Fitting a helical minibinder to a Nudix hydrolase surface

A surface that mixes exposed hydrocarbon with charged arginines poses a double problem: a binder must cover the nonpolar patches while compensating polar groups for the water it displaces. This site, on a putative Nudix hydrolase from Candidatus Protochlamydia naegleriophila, spread that problem across strands, loops and a helix.

The target sequence was: MSFRISVESVIYRHLQDMPGEVLLVKRASDCRVAPNVWNVPAGKVDFLERTYEAVVRETSEETGLKVKVVQLLSEDAFEIRVGDDKAYRNMFTYLTQATDNDQEVKLNKEHTQFKWVTEKEIHSEEYASLMPRLKQIILEVFKSHE

The starting 90-residue minibinder was: MTKEELKEELEVAIDQVDYLIMFVQSAKGMLEQLLDKLEKGEIKNEKALEAVKKGIKKADEALEVLEEIYAELHKLLKEVKKEIEEEEAS

Structure prediction before any mutation:
């Protein structure tokens, strides 16, 4: 039996006179797991770390952005059958905002591209590798902020 | 290949299968939401209803296969870890 807690950062911005946008990041082609996949900043929660702390830390490590947690968007649980046993995965998806909008995205080595995407753009084939669950969460964010 | 190298390769393979399982679970969840709307009559399309039902069944079949692979890789990883621990203790 294994148990893993992970966090996801849906970084939302709404610049004056622009449609709202969410930051997507593309996993590097030399990643051994899920190369070239579009995602949001995400990672595992460390031992004794609270999930809202983990999402701020992971966002900073992966994108260089200092963010604040706005709200919890979703808490999802998955199980994976391992013979007669189970592996459990909990995902905490947070709405986050950069603490100021003049920060530059600086990707770490795990990602090769980033894009601030609008609601219209997220339907593009370019983002087909984004998890369907995350796309649904992001679409609800766009709906509730427009 | 050393036992430590084999352990690392198994860990990567497990993480890749973990990702695939979660992706299929995610896609199935979307189909289940659409099925609910079709069954409640919020969306009326008989061809879509049949396609969504088939898609959910296929997703379940894929998950069964992926979980079998996942379990076999974990079994092997457990054996390799035990062998490494025995070598370090001797």
């Amino acid at each position: 039996m294994s148990f893993r807690i992970s966090v996801e950062s849906v970084i939302y911005r709404h610049l004056q006179d622009m449609p709202g946008e969410v930051l997507l990041v593309k996993r590097a082609s030399d990643c051994r797991v899920a190369p070239n996949v579009w995602n949001v900043p995400a990672g595992k929660v460390d031992f004794l770390e609270r999930t809202y702390e983990a999402v701020v830390r992971e966002t900073s490590e992966e994108t260089g952005l200092k963010v604040k947690v706005v709200q919890l968007l979703s808490e999802d649980a998955f199980e994976i059958r391992v013979g007669d046993d189970k592996a459990y995965r909990n995902m905490f998806t947070y709405l986050t905002q950069a603490t100021d909008n003049d920060q530059e995205v600086k990707l770490n080595k795990e990602h090769t591209q980033f894009k601030w995407v609008t609601e219209k753009e997220i339907h593009s084939e370019e983002y087909a590798s984004l998890m369907p669950r995350l796309k649904q969460i992001i679409l609800e964010v766009f709906k509730s902020h427009e | 290949m050393t036992k430590e190298e084999l352990k690392e390769e198994l860990e990567v393979a497990i993480d890749q299968v973990d990702y695939l399982i979660m992706f299929v679970q995610s896609a199935k969840g979307m189909l289940e939401q659409l099925l609910d709307k079709l069954e409640k009559g919020e969306i009326k399309n008989e061809k879509a209803l049949e396609a969504v039902k088939k898609g959910i069944k296929k997703a379940d079949e894929a998950l069964e296969v992926l979980e079998e692979i996942y379990a076999e890789l974990h079994k092997l990883l457990k054996e390799v870890k035990k062998e490494i621990e025995e070598e370090e203790a001797s």

All structures and binding outcomes were computed, and none was measured. Each candidate was made from the best design so far, called the parent sequence. Residues belong to the binder unless marked as the target's.

The first candidate carried Met22→Ile in helix 1, where methionine lay against target Phe78 and Met91. Against the target, this form was predicted to perform better than the start, and it became the parent sequence. Isoleucine kept target Phe78 and exchanged Met91 for Ile80 and Arg89. Its compact, branched shape probably suited these strands better than a flexible chain did.

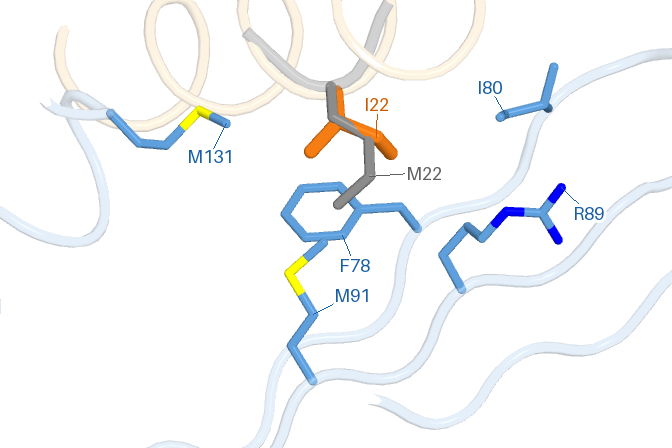
Met22→Ile is shown with the old side chain gray, the new one orange, and target Phe78, Ile80, Arg89, Met91 and Met131 blue. Here and below, any dashes link polar atoms that lie close in one sampled model; the text goes by what most predictions agree on, which may be fewer bonds.

Next came Val12→Gln, Asp15→Trp and Ala71→Ser. Val12 had touched target Arg32, Asp15 target Arg4 and Val33, and Ala71, in helix 2, target Val82. Predicted binding worsened sharply, and the set was dropped. No reliable bound arrangement emerged, so contacts could not identify the cause.

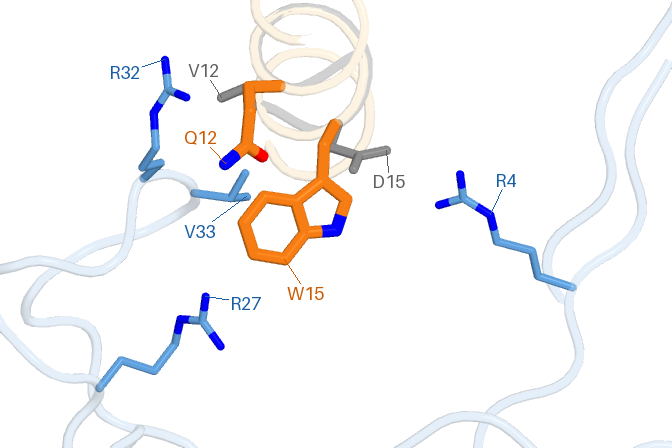
Asp15→Trp and Val12→Gln are overlaid on the parent's pose near target Arg4, Arg32 and Val33.

Phe23→Trp was paired with Ala71→Phe. Phe23 had rested on target Met131 and Pro132, and Ala71 on target Val82. With both in place, the modelled binder appeared to outbind the parent sequence, and both were kept. Trp23 retained its predecessor's packing and added a hydrogen bond to the backbone of target Ser129, which a phenyl ring cannot donate. Phe71 covered target Val82 and Gly83. Either gain could have been responsible.

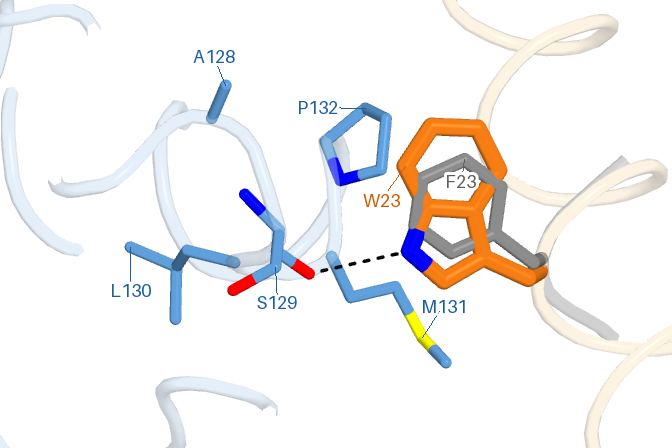
Phe23→Trp is shown beside target Ser129, Met131 and Pro132.

Another candidate combined Glu9→Gln, Val12→Phe and Ala27→Phe. Glu9 had formed a salt bridge with target Arg32, Val12 had leaned on that arginine, and Ala27 had grazed target Pro132. This form was predicted to perform worse than the parent sequence and was discarded. The new rings met the same partners, but Gln9 held no lasting contact, so the packing may not have repaid the lost charge pair.

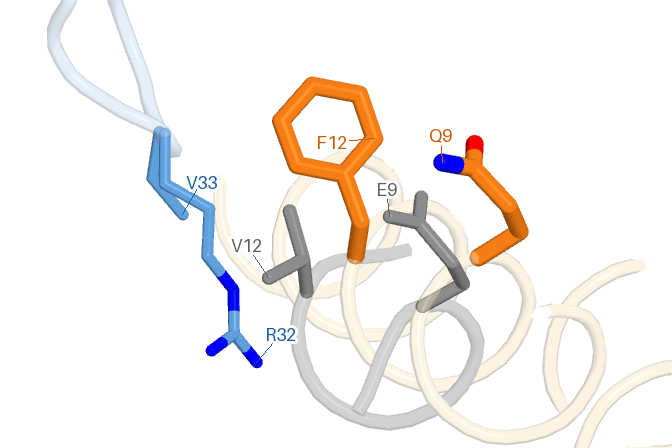
Val12→Phe and Glu9→Gln are shown near target Arg32 and Val33.

Ser26→Leu replaced a small residue that touched target Met131 and hydrogen-bonded to the backbone of target Arg133. Computed binding worsened greatly, and serine stayed. The complex could not be placed with confidence. Leucine lacks a hydroxyl and probably needed more room than the site offered.

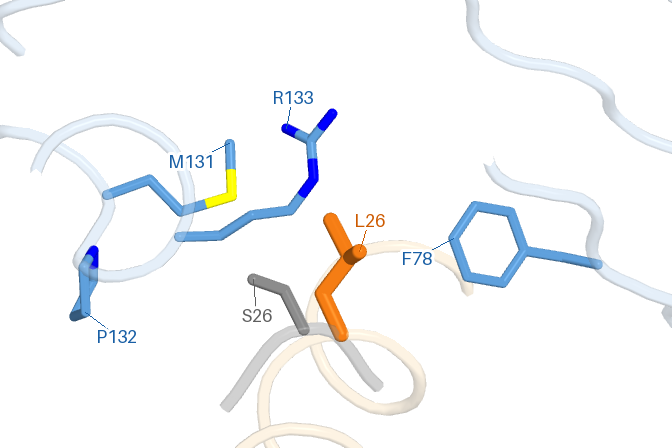
Ser26→Leu is shown among target Phe78, Met131, Pro132 and Arg133.

Ser26→Val was then combined with Ile21→Val, which shortened a side chain lying on target Ile80. With these in place, the binder was expected to fall far short of the parent sequence, and neither was kept. Its placement was again uncertain. This fitted a need for serine at 26, although position 21 could have contributed.

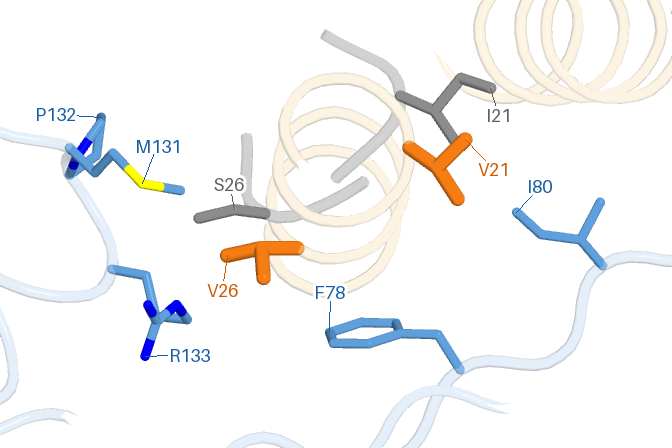
Ser26→Val and Ile21→Val are shown with target Phe78, Ile80, Met131 and Arg133.

Glu9→Val and Glu67→Gln neutralized two acids. Glu9 had paired with target Arg32, while Glu67 in helix 2 held target Arg81 through packing, a salt bridge and a hydrogen bond to its backbone. This form performed far worse than the parent sequence in the predictions and was dropped. No dependable complex resulted, plausibly because attraction to both arginines weakened.

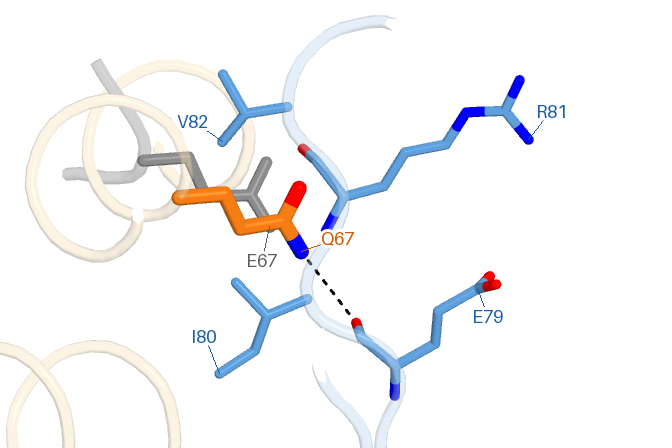
Glu67→Gln is shown beside target Glu79, Ile80, Arg81 and Val82.

Gln16→Ala, Asp18→Gln and Gln25→Lys came together. Gln16 had hydrogen-bonded to the backbone of target Ala34, Asp18 had bridged target Arg4 and Arg89, and Gln25 had met target Phe78 and the Glu79 backbone. Modelled binding worsened, and the parent sequence stood. Lys25 preserved its contacts, Ala16 touched target Val33, and Gln18 touched target Ile80 and hydrogen-bonded to Arg89. The missing salt bridges or Gln16's lost bond probably mattered.

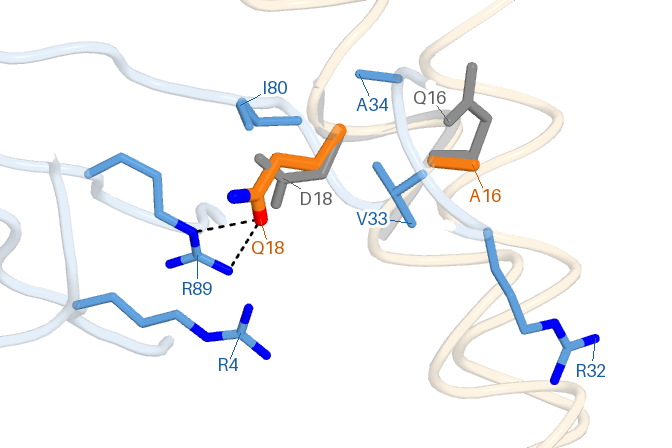
Asp18→Gln and Gln16→Ala are shown near target Arg4, Val33, Ala34, Ile80 and Arg89.

Trp23→Tyr changed the ring that covered target Met131 and Pro132 and bonded to the Ser129 backbone. With tyrosine in place, the modelled binder appeared to underperform the parent sequence, so tryptophan remained. Tyrosine kept both packing partners and bonded to the backbone of target Ala128 instead, suggesting that the indole's breadth or bonding geometry fitted better.

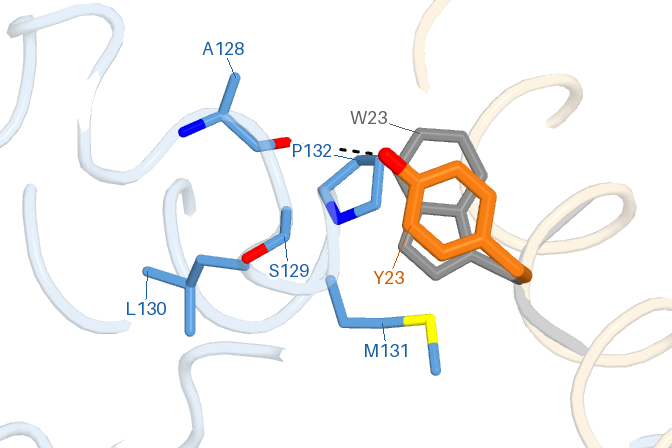
Trp23→Tyr is shown with target Ala128, Ser129, Met131 and Pro132.

Tyr19→Leu accompanied Ile22→Leu. Tyr19 had covered target Ala34 and Val37, and Ile22 by now sat among target Phe78, Ile80, Arg89, Met91 and Met131. Against the target, this form was predicted to do far worse than the parent sequence and was set aside. No trustworthy arrangement was found. Moving the branch point at crowded position 22 may have spoiled the fit, as might losing the ring at 19.

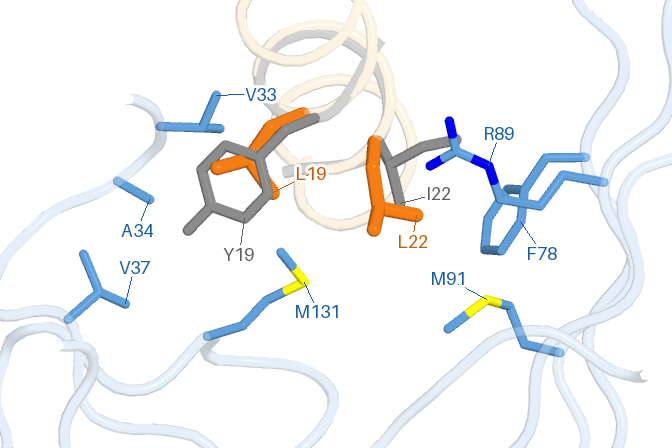
Ile22→Leu and Tyr19→Leu are shown among target Ala34, Val37, Phe78, Met91 and Met131.

Glu67→Ala, made alone, trimmed the acid that held target Arg81. Predicted binding worsened steeply, and glutamate was retained. Alanine only brushed target Ile80, Arg81 and Val82, and contacts shifted along both helices. The long, charged side chain therefore seemed to anchor helix 2 to this strand.

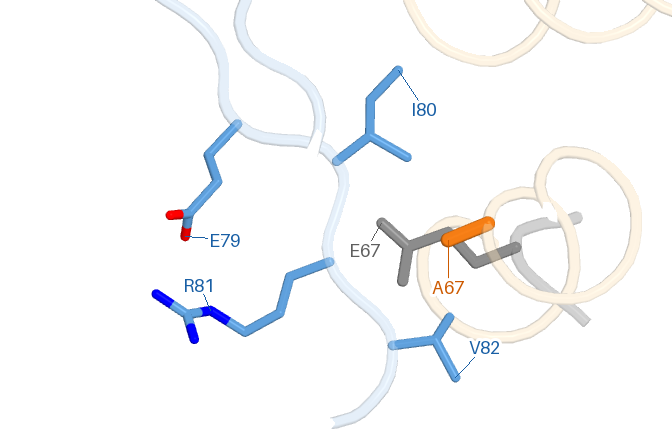
Glu67→Ala is shown beside target Ile80, Arg81 and Val82.

Glu8→Asp, Gln25→Lys and Leu34→Lys followed. Only Gln25 had made lasting contacts, with target Phe78 and the Glu79 backbone. With all three in place, the binder was expected to outbind the parent sequence, and they were carried forward. Asp8 gained a salt bridge to target Arg32, Lys25 kept glutamine's contacts, and Lys34 had no stable partner. The new bridge was a plausible cause, but was not isolated.

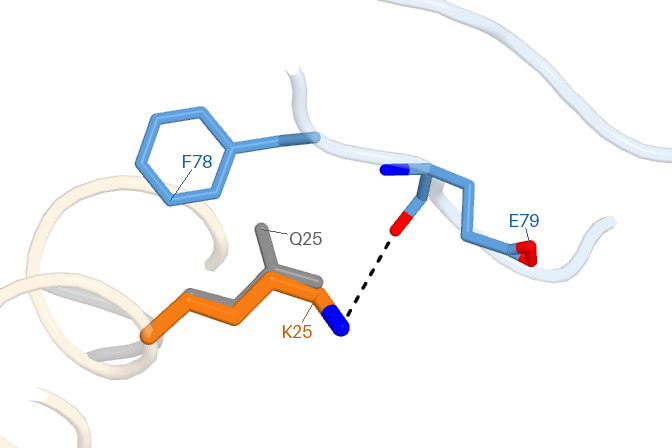
Gln25→Lys is shown against target Phe78 and Glu79.

Asp15→Ser removed an acid that paired with target Arg4 and touched Val33. This form was predicted to perform on a par with the parent sequence, which was retained. Serine merely grazed target Val33. The bridge seemed dispensable, perhaps because Asp18 also engaged target Arg4.

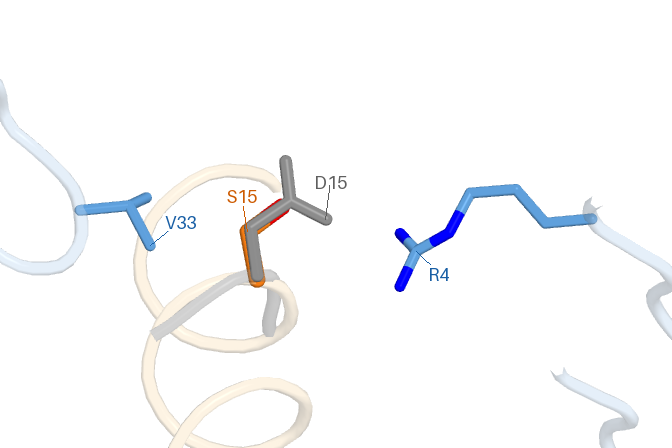
Asp15→Ser is shown near target Arg4 and Val33.

Asp15→Gln was tried with Glu64→Pro and Phe71→Tyr. Here Glu64 had paired with target Arg81, and Phe71 had covered target Val82 and Gly83. Computed binding held about level, and none was adopted. Both acids' salt bridges vanished, while Gln15 still touched target Val33 and Tyr71 kept the ring's contacts. Glu64 thus seemed less important than Glu67.

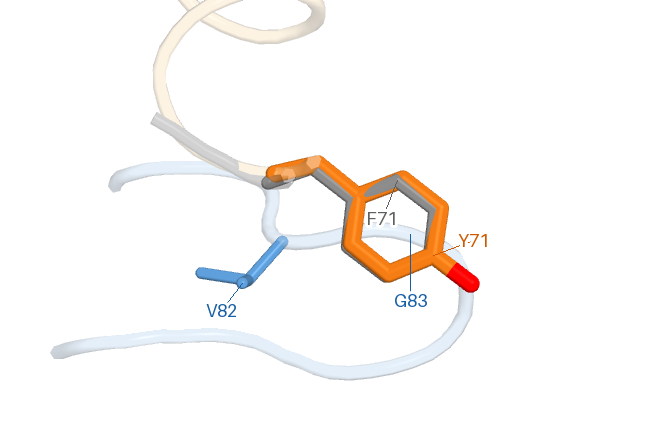
Phe71→Tyr is shown over target Val82 and Gly83.

Trp23→Met and Ser26→Asn altered the residues that packed along target Met131 to Arg133 and bonded to the target backbone at Ser129 and Arg133. With these in place, the modelled binder appeared to trail the parent sequence by a wide margin, and both were rejected. Met23 scarcely reached target Met131, Asn26 lay against target Arg133, and Ile22 lost much of its packing. Both hydrogen bonds disappeared, which may have unseated helix 1.

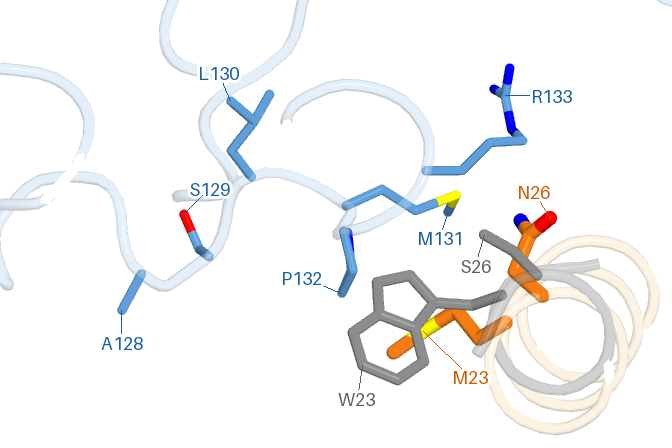
Ser26→Asn and Trp23→Met are shown along target Ala128 through Arg133.

Lys25→Leu replaced a residue lying on target Phe78 and bonded to the Glu79 backbone. Against the target, this form was computed to perform about as well as the parent sequence, and lysine stayed. Leucine kept only the packing, suggesting that nonpolar contact sufficed here.

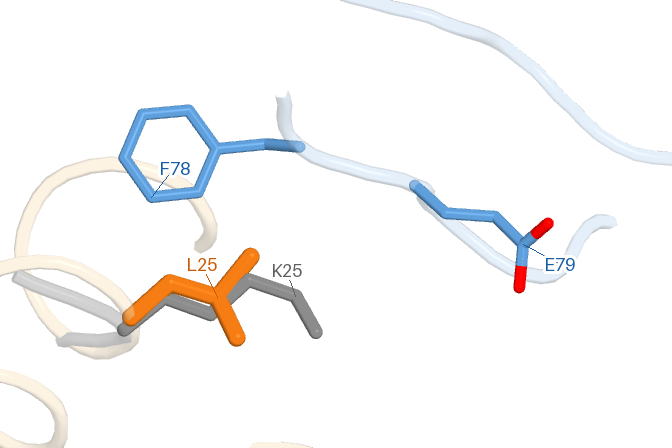
Lys25→Leu is shown against target Phe78 and Glu79.

Ile21→Arg, Ala27→Pro and Glu67→Met changed residues that respectively touched target Ile80, grazed target Pro132 and held target Arg81. Predicted binding worsened severely, and the set was dropped. No credible complex emerged. Losing Glu67 might have sufficed, although proline can disrupt a helix and arginine added charge near an already arginine-rich surface.

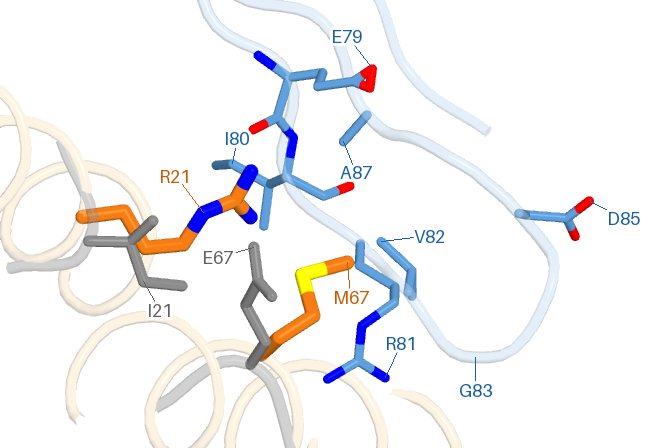
Glu67→Met and Ile21→Arg are overlaid on the parent's pose near target Ile80, Arg81 and Val82.

Tyr19→Trp, Lys25→Ala and Met30→Glu were combined. Tyr19 had met target Ala34 and Val37, Lys25 target Phe78 and Glu79, and Met30 target Pro132 and Gln136. With these in place, the binder was expected to roughly match the parent sequence, which stood. All three kept their packing partners, probably explaining the tolerance, although the bond to target Glu79 was lost.

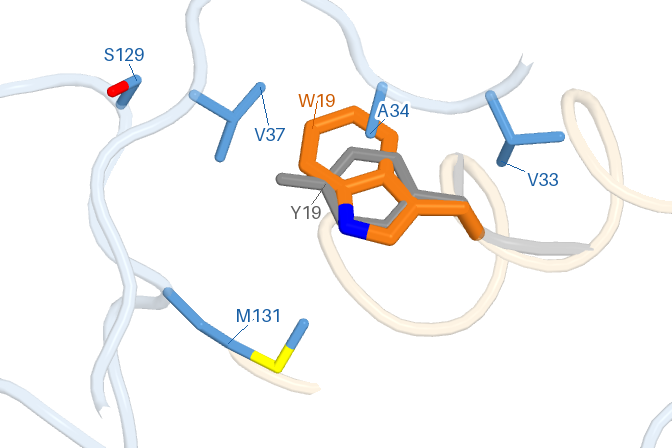
Tyr19→Trp is shown near target Val33, Ala34, Val37 and Met131.

Val12→Ile and Tyr19→His changed the residues resting on target Arg32 and on target Ala34 and Val37. This form was predicted to perform much like the parent sequence and was not adopted. Ile12 kept target Arg32, His19 kept only target Ala34, and Asp8 lost its salt bridge. A smaller ring seemed adequate, and the bridge looked inessential.

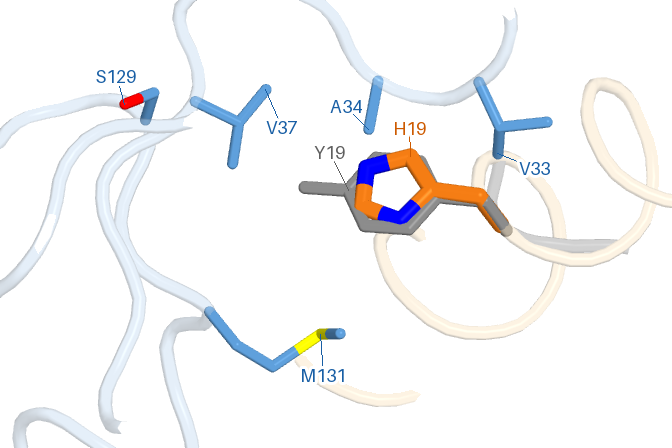
Tyr19→His is shown near target Val33, Ala34 and Val37.

The best design carried Glu8→Asp, Met22→Ile, Phe23→Trp, Gln25→Lys, Leu34→Lys and Ala71→Phe. It was predicted to bind far better than the start, with a confidently modelled interface.

Its sequence was: MTKEELKDELEVAIDQVDYLIIWVKSAKGMLEQKLDKLEKGEIKNEKALEAVKKGIKKADEALEVLEEIYFELHKLLKEVKKEIEEEEAS

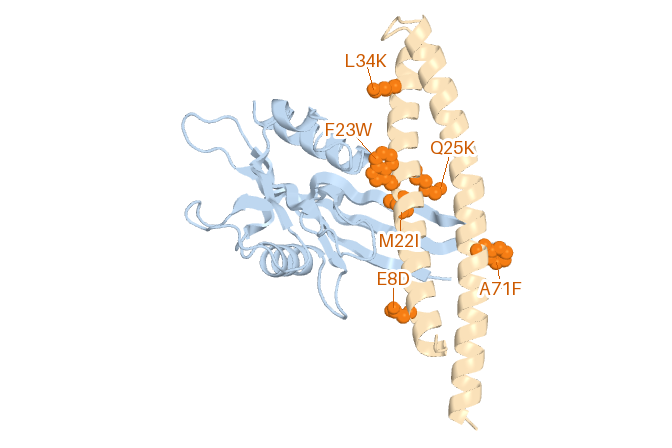
The whole final complex is shown with the target pale blue, the binder pale orange, and side chains differing from the start as orange spheres.

Overall, the predictions favored isoleucine at 22 against the target's hydrophobic strand residues, tryptophan at 23 and a small serine at 26 to combine packing with bonds to the target backbone, and glutamate at 67 facing target Arg81. Less directly, since the evidence came from combined mutations, they favored acids at 9 and 18 and aromatic rings at 19 and 71. Positions 15 and 25 accepted varied side chains. The predictions argued against enlarging residue 26, shrinking residue 23 or neutralizing residue 67.